The site on this Streptomyces SsgA family sporulation/cell division regulator posed a mixed chemical problem. Its strands displayed leucines and phenylalanines beside aspartate, histidine and arginine, so a binder had to accommodate oily and polar groups together.

Target: MPTHSALADVYMAVAGAGRVPFLAHLFYDSADPYTVQVQFFDRGTALARWHFDRQMLAEGLHRRVGEGDVAFRPHGTADGDEVLMELRDHTAPGLRTAVVGADTATVAEFLEHTYALVPAGTETLDLDGPLQDLLAR

Starting antibody Fv: VH: QVQLVQSGAEVKKPGASVKVSCKASGYTFTNYLMNWVRQATGQGLEWMGWIYPKSGMTGYAQKFQGRVTMTRNTSISTAYMELSSLRSEDTAVYYCARANLGDYGVSLDYWGQGTTVTVSS VL: QSVLTQPPSVSAAPGQKVTISCSGSSSDFASTDVSWYQQLPGTAPKLLIYDNNKRASGIPDRFSGSKSGTSATLGITGLQTGDEADYYCGTIDKSEKLGLVFGGGTKLTVL

A model of the two together, with the target as the first chain:
């Protein structure tokens, strides 16, 4: 199944330290077409891996959306537009919520590639199986 | 075409430092981690670390922590690896290699030609 | 600290097939993807296989990869004398900084 990945710089507000840079690996597998995976790294050390709804992240580039432990919203900064990811981690000791900013253009470009693999509204179709069998006739 | 071209061979004395360069072309330099791997004569491959050229963020193997510094100059698409306090055991061929991240793995899909560093007294 | 174990050498005649194994010492290996590299004498390594079983660009289909549990396998069919090389497996080390660990390498001799 086709996949797409990208690296992104992200920034987390840390009390007393301001905006701390992290690395994010954005990953999409067309076998799980509703989901984007994001793994965060602090200087290469793997942190929690998150599974986001693709459409919710896409909508979050333009307006506040939220469901459960995850919310997205647009945010303007002096350096340009960001999407803010408001994340609640029930399992992390000492960390209950985090706000992570990512460059809007970087996330939008990643999502554009994912929609080229599996267009919006087609996520439930198996285009590699029954349709290919039918077209081969 | 992706190409990684490294600086020429170096001969160093124990206690010195060496800085190897790796010039990238044929792709967007800032979009991929650059890794450094070394290979002593007759030995296997040994990972040293990576740099993310966009931000300059690095991750070093614990064996090299404190002796290695990886940097880059994005305006000329060039990565650098500097190894200090050299010993004879650091005699090796040093490679730069571009990383491609998958879901559960990393692969080094393009390699430089290698730079021989000889440490002798 | 992860260790990847490969046989030190394998050999077979031209036209035959060979497999090269790579096994991890821990359960972490079962959850990571393996890559395979060919190093011809006097040259830099070249990527053959990534994500366990996907061929890199330009690699002929007589090279194949598979992974099951704690063991990965590189298969080479239709051996040619130009396949004489060292072969390395590699994977991420989940305990380290997007770090890589390599197997010790396998020397393939075509007799």
């Amino acid at each position: 199944m086709p996949t797409h990945s990208a690296l992104a710089d992200v920034y987390m507000a840390v009390a007393g330290a301001g905006r701390v840079p992290f690395l994010a690996h954005l990953f999409y597998d067309s076998a799980d077409p509703y989901t984007v995976q994001v793994q965060f790294f602090d200087r290469g050390t793997a942190l929690a891996r998150w599974h986001f709804d693709r459409q919710m992240l896409a909508e979050g580039l333009h307006r506040r959306v939220g469901e459960g432990d995850v919310a997205f919203r647009p945010h303007g900064t002096a350096d340009g537009d960001e999407v803010l990811m408001e994340l609640r981690d029930h399992t992390a000791p000492g960390l209950r919520t985090a706000v992570v900013g990512a460059d809007t253009a970087t996330v939008a470009e990643f999502l554009e590639h994912t929609y080229a693999l599996v267009p919006a509204g087609t996520e439930t179709l198996d285009l590699d199986g029954p349709l290919q069998d039918l077209l081969a006739r | 075409q992706v190409q990684l071209v490294q600086s020429g061979a170096e001969v160093k004395k124990p206690g010195a430092s060496v800085k190897v360069s790796c010039k990238a072309s044929g792709y967007t330099f800032t979009n991929y981690l650059m890794n450094w791997v070394r290979q002593a004569t007759g030995q296997g491959l040994e990972w040293m670390g990576w740099i993310y050229p966009k931000s300059g963020m690095t991750g070093y193997a614990q064996k090299f922590q404190g002796r290695v510094t990886m940097t880059r100059n994005t305006s000329i698409s060039t990565a650098y690896m500097e190894l200090s306090s050299l010993r004879s055991e650091d005699t090796a061929v040093y490679y730069c290699a571009r990383a491609n991240l998958g879901d559960y793995g990393v692969s080094l899909d393009y390699w430089g030609q290698g730079t021989t560093v000889t440490v002798s007294s | 600290q992860s260790v990847l174990t490969q046989p030190p050498s394998v050999s077979a005649a031209p036209g035959q097939k060979v497999t090269i194994s790579c096994s991890g010492s821990s359960s972490d290996f079962a959850s990571t993807d393996v890559s395979w590299y060919q190093q011809l004498p006097g040259t830099a390594p070249k990527l053959l296989i990534y994500d366990n079983n996907k061929r890199a660009s330009g690699i002929p289909d007589r090279f194949s990869g598979s992974k099951s549990g704690t063991s990965a396998t590189l298969g080479i069919t239709g051996l040619q004398t130009g396949d004489e090389a060292d072969y390395y497996c590699g994977t991420i080390d989940k305990s380290e900084k997007l770090g890589l660990v390599f197997g010790g390498g396998t020397k393939l001799t075509v007799l």

HC and LC denote the antibody's heavy and light chains, each numbered sequentially. All structures and binding changes were computed rather than measured.

## Candidate 1: LC 98

Next to the parent sequence (the best design so far), the variant with tryptophan in place of LC Leu98 was predicted to bind worse. In CDR-L3, leucine had rested against target Phe41 and shared a backbone hydrogen bond with target Gly44. Tryptophan may have been too bulky, but no reliable pose emerged to support this.

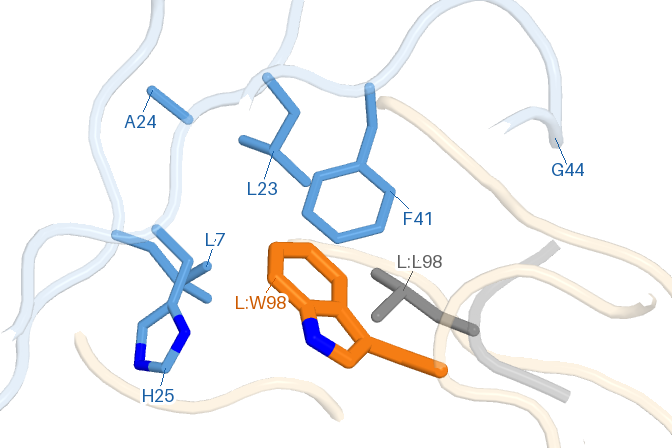
Tryptophan (orange) in place of LC Leu98 (gray), with target residues including Phe41 and Gly44 (blue). In every panel, a dashed line is a polar contact in that particular model; the text follows the consensus of the predictions, so the two can differ.

## Candidate 2: HC 33 and 103

Modelled with the target, the variant with methionine in place of HC Leu33 and phenylalanine in place of HC Asp103 seemed a far weaker binder. The CDR-H1 leucine had contacted target Leu7. The CDR-H3 aspartate had met target Phe27 and held target Arg49 through a salt bridge and a backbone hydrogen bond. The new pose was uncertain, and neither mutation could be blamed alone.

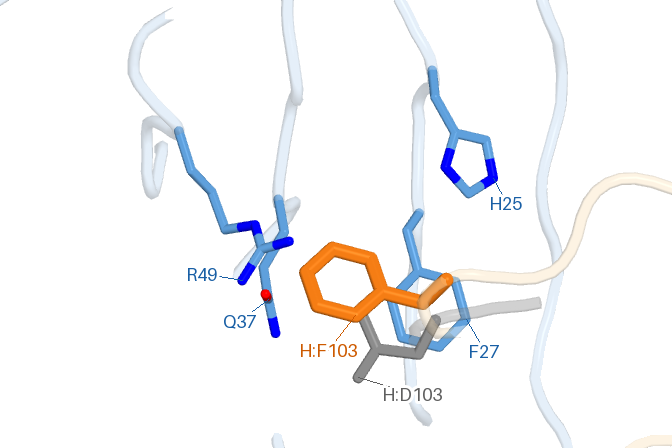
Phenylalanine in place of HC Asp103, with target Phe27 and Arg49.

## Candidate 3: HC 31

The binder carrying tyrosine in place of HC Asn31 fell far short of the parent sequence in predicted binding. This CDR-H1 asparagine had only grazed target Leu7. The variant could not be placed confidently; perhaps the interface edge lacked room for a ring.

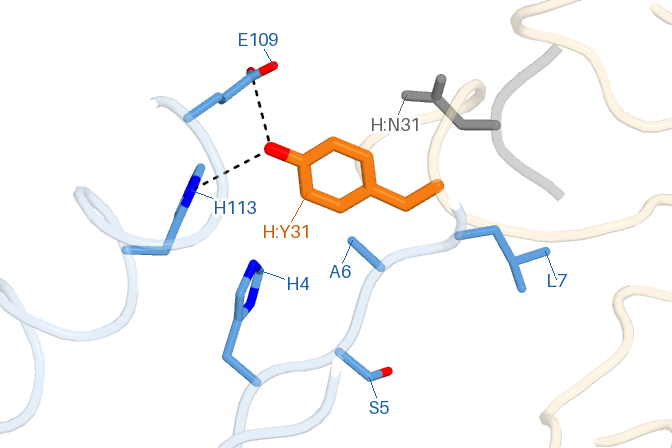
Tyrosine in place of HC Asn31, with target Ser5, Ala6 and Leu7.

## Candidate 4: HC 101 and 104

Against the parent sequence, threonine in place of HC Leu101 plus aspartate in place of HC Tyr104 gave far worse predicted binding. In CDR-H3, leucine had touched target His25 and hydrogen-bonded through its backbone to target Ser5, while tyrosine lay against target Arg49. Both replacements offered less packing surface, a possible cause, although no dependable pose emerged.

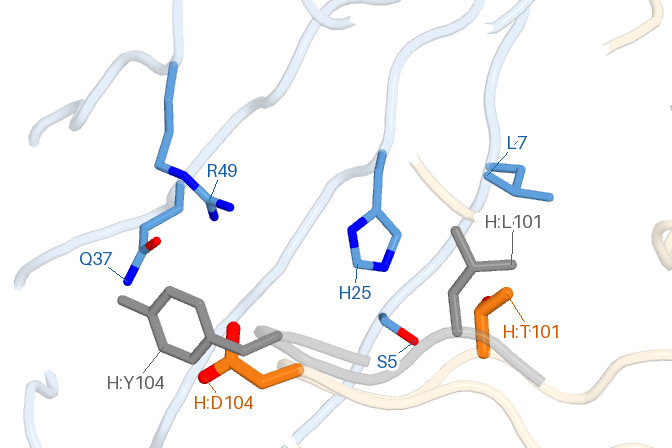
Threonine and aspartate in place of HC Leu101 and Tyr104, with target Ser5, His25 and Arg49.

## Candidate 5: HC 55 and LC 98

With phenylalanine in place of HC Ser55 and tyrosine in place of LC Leu98, the modelled binder seemed far weaker. Phenylalanine could not reproduce the CDR-H2 serine's hydroxyl for hydrogen bonding to target Asp9, and tyrosine brought a polar group where leucine had met target Phe41. Either might have hurt; the pose was unresolved.

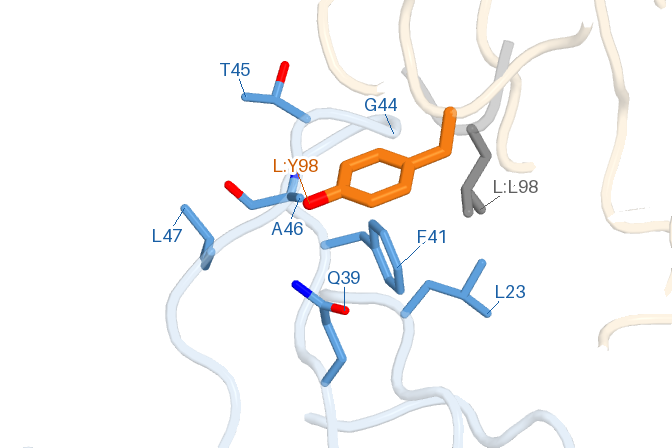
Tyrosine in place of LC Leu98, laid onto the earlier pose, with target Phe41 and Gly44.

## Candidate 6: HC 101 and LC 98

The candidate carrying phenylalanine in place of HC Leu101 and lysine in place of LC Leu98 was predicted to underperform the parent sequence badly. The leucines had contacted target His25 and Phe41, respectively. Without a trustworthy pose, crowding by the ring and burial of the charge remained conjectures.

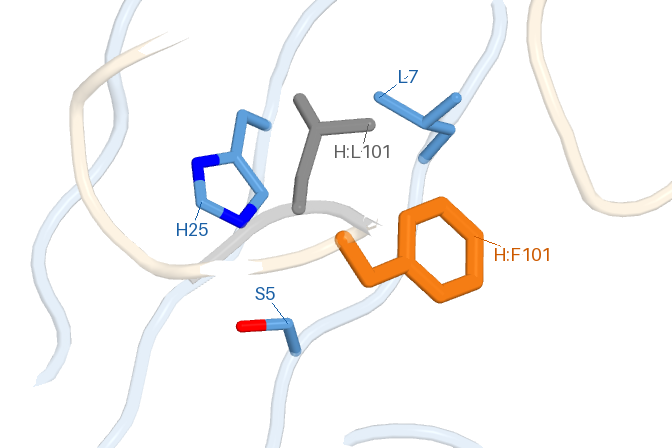
Phenylalanine in place of HC Leu101, with target Ser5, Leu7 and His25.

## Candidate 7: HC 103

Next to the parent sequence, still the starting design, the variant with proline in place of HC Asp103 was predicted to bind better and was carried forward. Proline kept the contact with target Phe27 and the backbone hydrogen bond to target Arg49, but gave up the salt bridge. Its nonpolar ring restricts backbone motion, so it may have steadied the loop while suiting its aromatic neighbour.

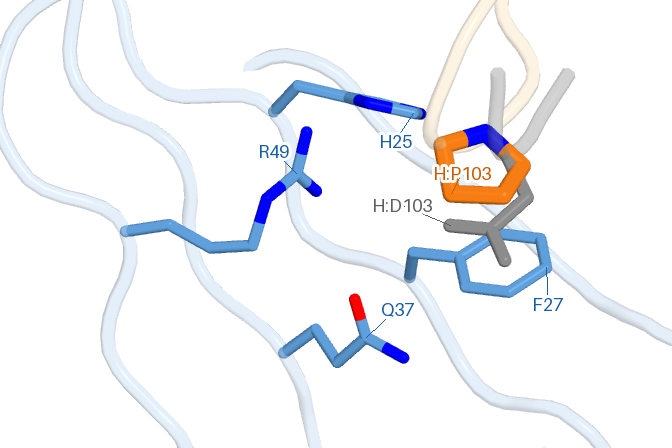
Proline in place of HC Asp103, with target Phe27 and Arg49.

## Candidate 8: LC 30 and 33

Modelled with glycine in place of LC Ala30 and tyrosine in place of LC Asp33, the antibody seemed to bind about equally well. Neither CDR-L1 position consistently reached the target before or after, which probably explained the indifference. The parent sequence stayed.

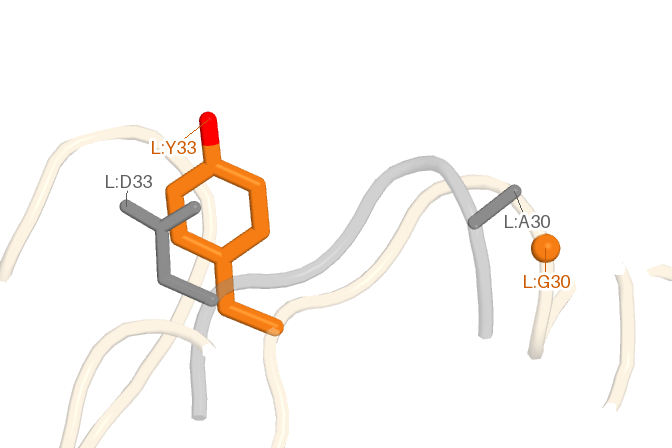
Glycine and tyrosine in place of LC Ala30 and Asp33, with no target residue nearby.

## Candidate 9: HC 55

The binder carrying arginine in place of HC Ser55 trailed far behind the parent sequence in predicted binding. Arginine might look a natural partner for target Asp9, but it yielded no convincing pose. Serine's hydrogen bond to that residue may have depended on a spacing too tight for a long side chain.

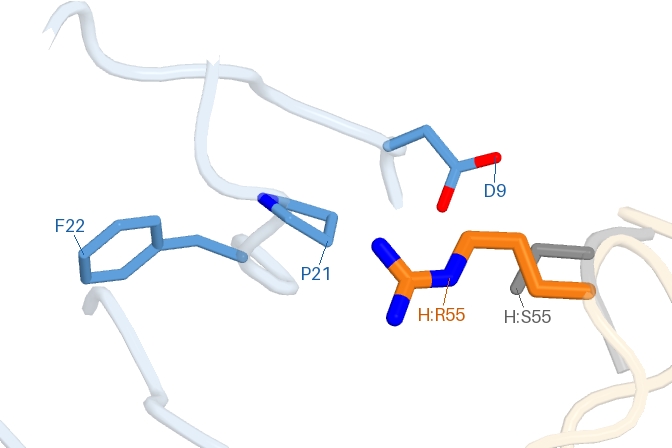
Arginine in place of HC Ser55, with target Asp9, Pro21 and Phe22.

## Candidate 10: HC 52

Compared with the parent sequence, phenylalanine in place of HC Tyr52 improved predicted binding and was kept. This CDR-H2 ring lost a hydrogen bond to the backbone of target Leu7, but still lay against target Leu7, Asp9 and Leu23 and now reached Ala8 too. Stripping water from a hydroxyl costs energy, which that bond may not have repaid.

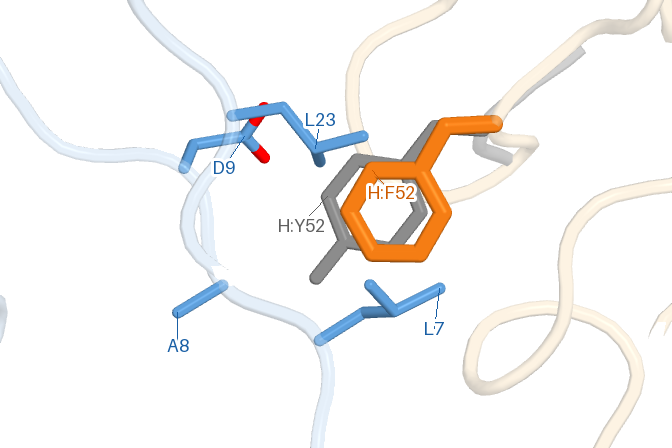
Phenylalanine in place of HC Tyr52, with target Leu7, Ala8, Asp9 and Leu23.

## Candidate 11: HC 57 and 59

With leucine in place of HC Met57 and glutamate in place of HC Gly59, both in CDR-H2, the modelled binder seemed weaker. Methionine had spanned target Pro21 and Phe22; leucine reached only the latter. Glutamate brushed target Arg43, whereas glycine had lacked a steady partner. LC Leu98 also lost its packing and hydrogen bond with target Gly44, suggesting a wider disturbance.

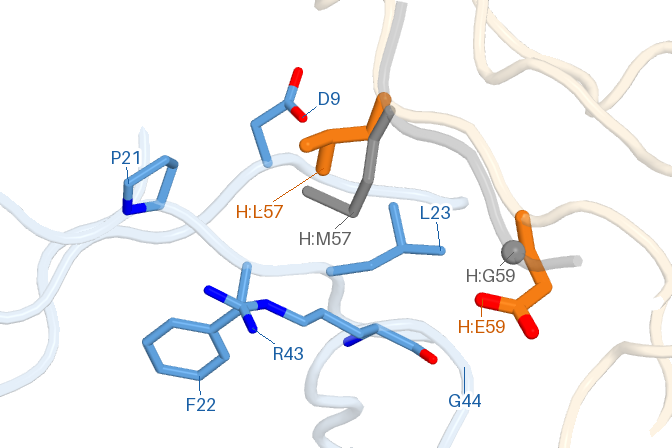
Leucine and glutamate in place of HC Met57 and Gly59, with target Pro21, Phe22 and Arg43.

## Candidate 12: LC 96 and 98

The candidate carrying aspartate in place of LC Glu96 and phenylalanine in place of LC Leu98 was predicted to outperform the parent sequence, and replaced it. Aspartate met target Gly44, whereas glutamate had made no lasting contact. Phenylalanine lost leucine's backbone hydrogen bond but extended its packing from target Phe41 and Gly44 to Leu7, Leu23 and Arg43. HC Trp50 and Met57 also gained target Arg43, and LC Lys97 gained target Phe41. Broader packing plausibly helped, though the credit belonged to the pair.

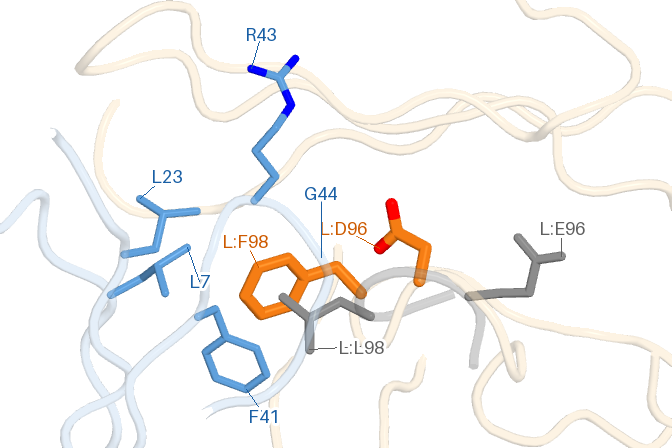
Aspartate and phenylalanine in place of LC Glu96 and Leu98, with target Leu23, Phe41 and Gly44.

## Candidate 13: LC 98

Next to the parent sequence, the variant with threonine in place of LC Phe98 was predicted to bind far worse. The ring's broad contacts shrank to a glancing touch on target Gly44. The contacts just gained by HC Trp50, HC Met57 and LC Lys97 vanished, and a new backbone hydrogen bond from HC Leu101 to target His25 did not compensate. Threonine was probably too small and polar for this patch.

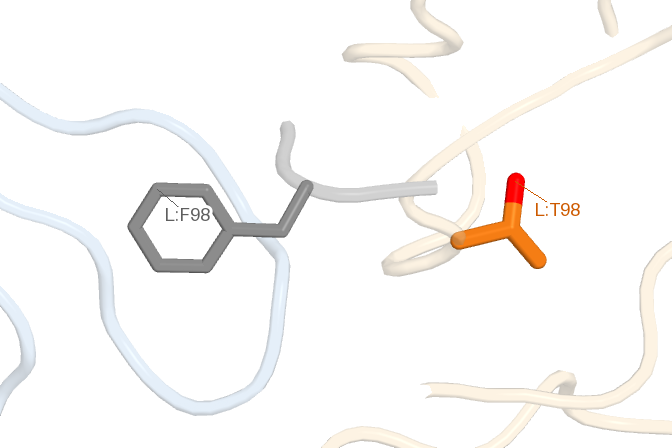
Threonine in place of LC Phe98, with the old binder laid onto the new pose and no target residue close enough to draw.

## Candidate 14: HC 31 and LC 92

Modelled with serine in place of both HC Asn31 and LC Ile92, the antibody seemed a stronger binder, and both mutations were kept. HC position 31 still only skimmed target Leu7, and LC position 92, in CDR-L3, still had no steady target partner. The contacts did not explain the gain.

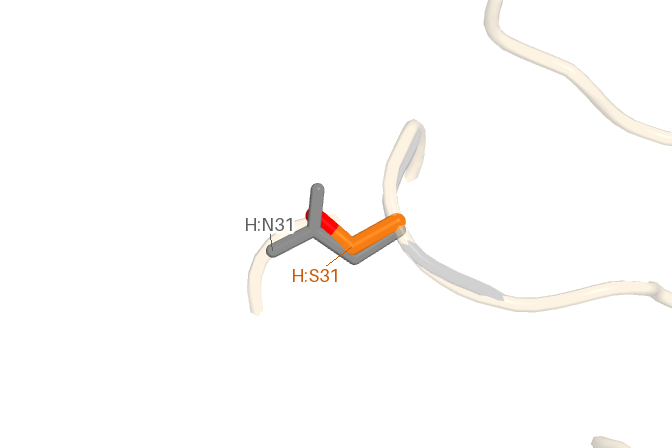
Serine in place of HC Asn31, with no target residue close enough to draw.

## What the predictions favored

Candidate 14 was the best overall, with a confidently modelled interface and far better predicted binding than the start. It carried HC Ser31, Phe52 and Pro103, and LC Ser92, Asp96 and Phe98.

Final sequence: VH: QVQLVQSGAEVKKPGASVKVSCKASGYTFTSYLMNWVRQATGQGLEWMGWIFPKSGMTGYAQKFQGRVTMTRNTSISTAYMELSSLRSEDTAVYYCARANLGPYGVSLDYWGQGTTVTVSS VL: QSVLTQPPSVSAAPGQKVTISCSGSSSDFASTDVSWYQQLPGTAPKLLIYDNNKRASGIPDRFSGSKSGTSATLGITGLQTGDEADYYCGTSDKSDKFGLVFGGGTKLTVL

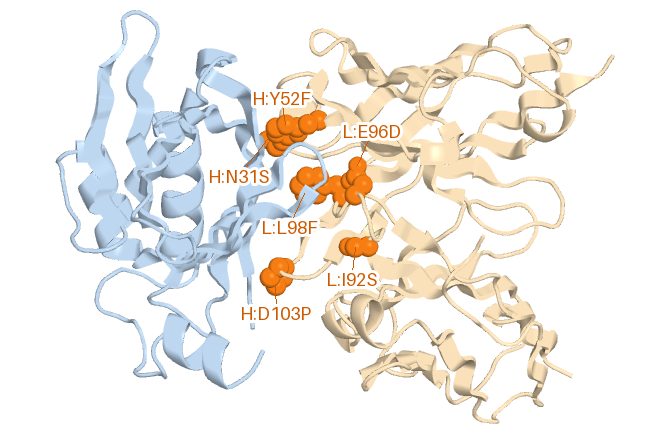
The final complex, with the target pale blue, the binder pale orange and side chains that differ from the start as orange spheres.

The predictions favored covering target Leu7, Leu23 and Phe41 with nonpolar surface, using phenylalanine at HC 52 and LC 98, supported by HC Leu33, Trp50 and the long, flexible Met57. Beside target Phe27, they preferred proline at HC 103 to a salt-bridging aspartate, with HC Leu101 and Tyr104 retained against target His25 and Arg49. Polar contacts came from a small serine at HC 55 to target Asp9, from HC Lys54 to target Thr106, and from the CDR-H3 and CDR-L3 backbones.

They argued against tyrosine at HC 31, arginine at HC 55, and tryptophan or threonine at LC 98. The other unfavorable mutations came only in pairs, so those warnings were less specific.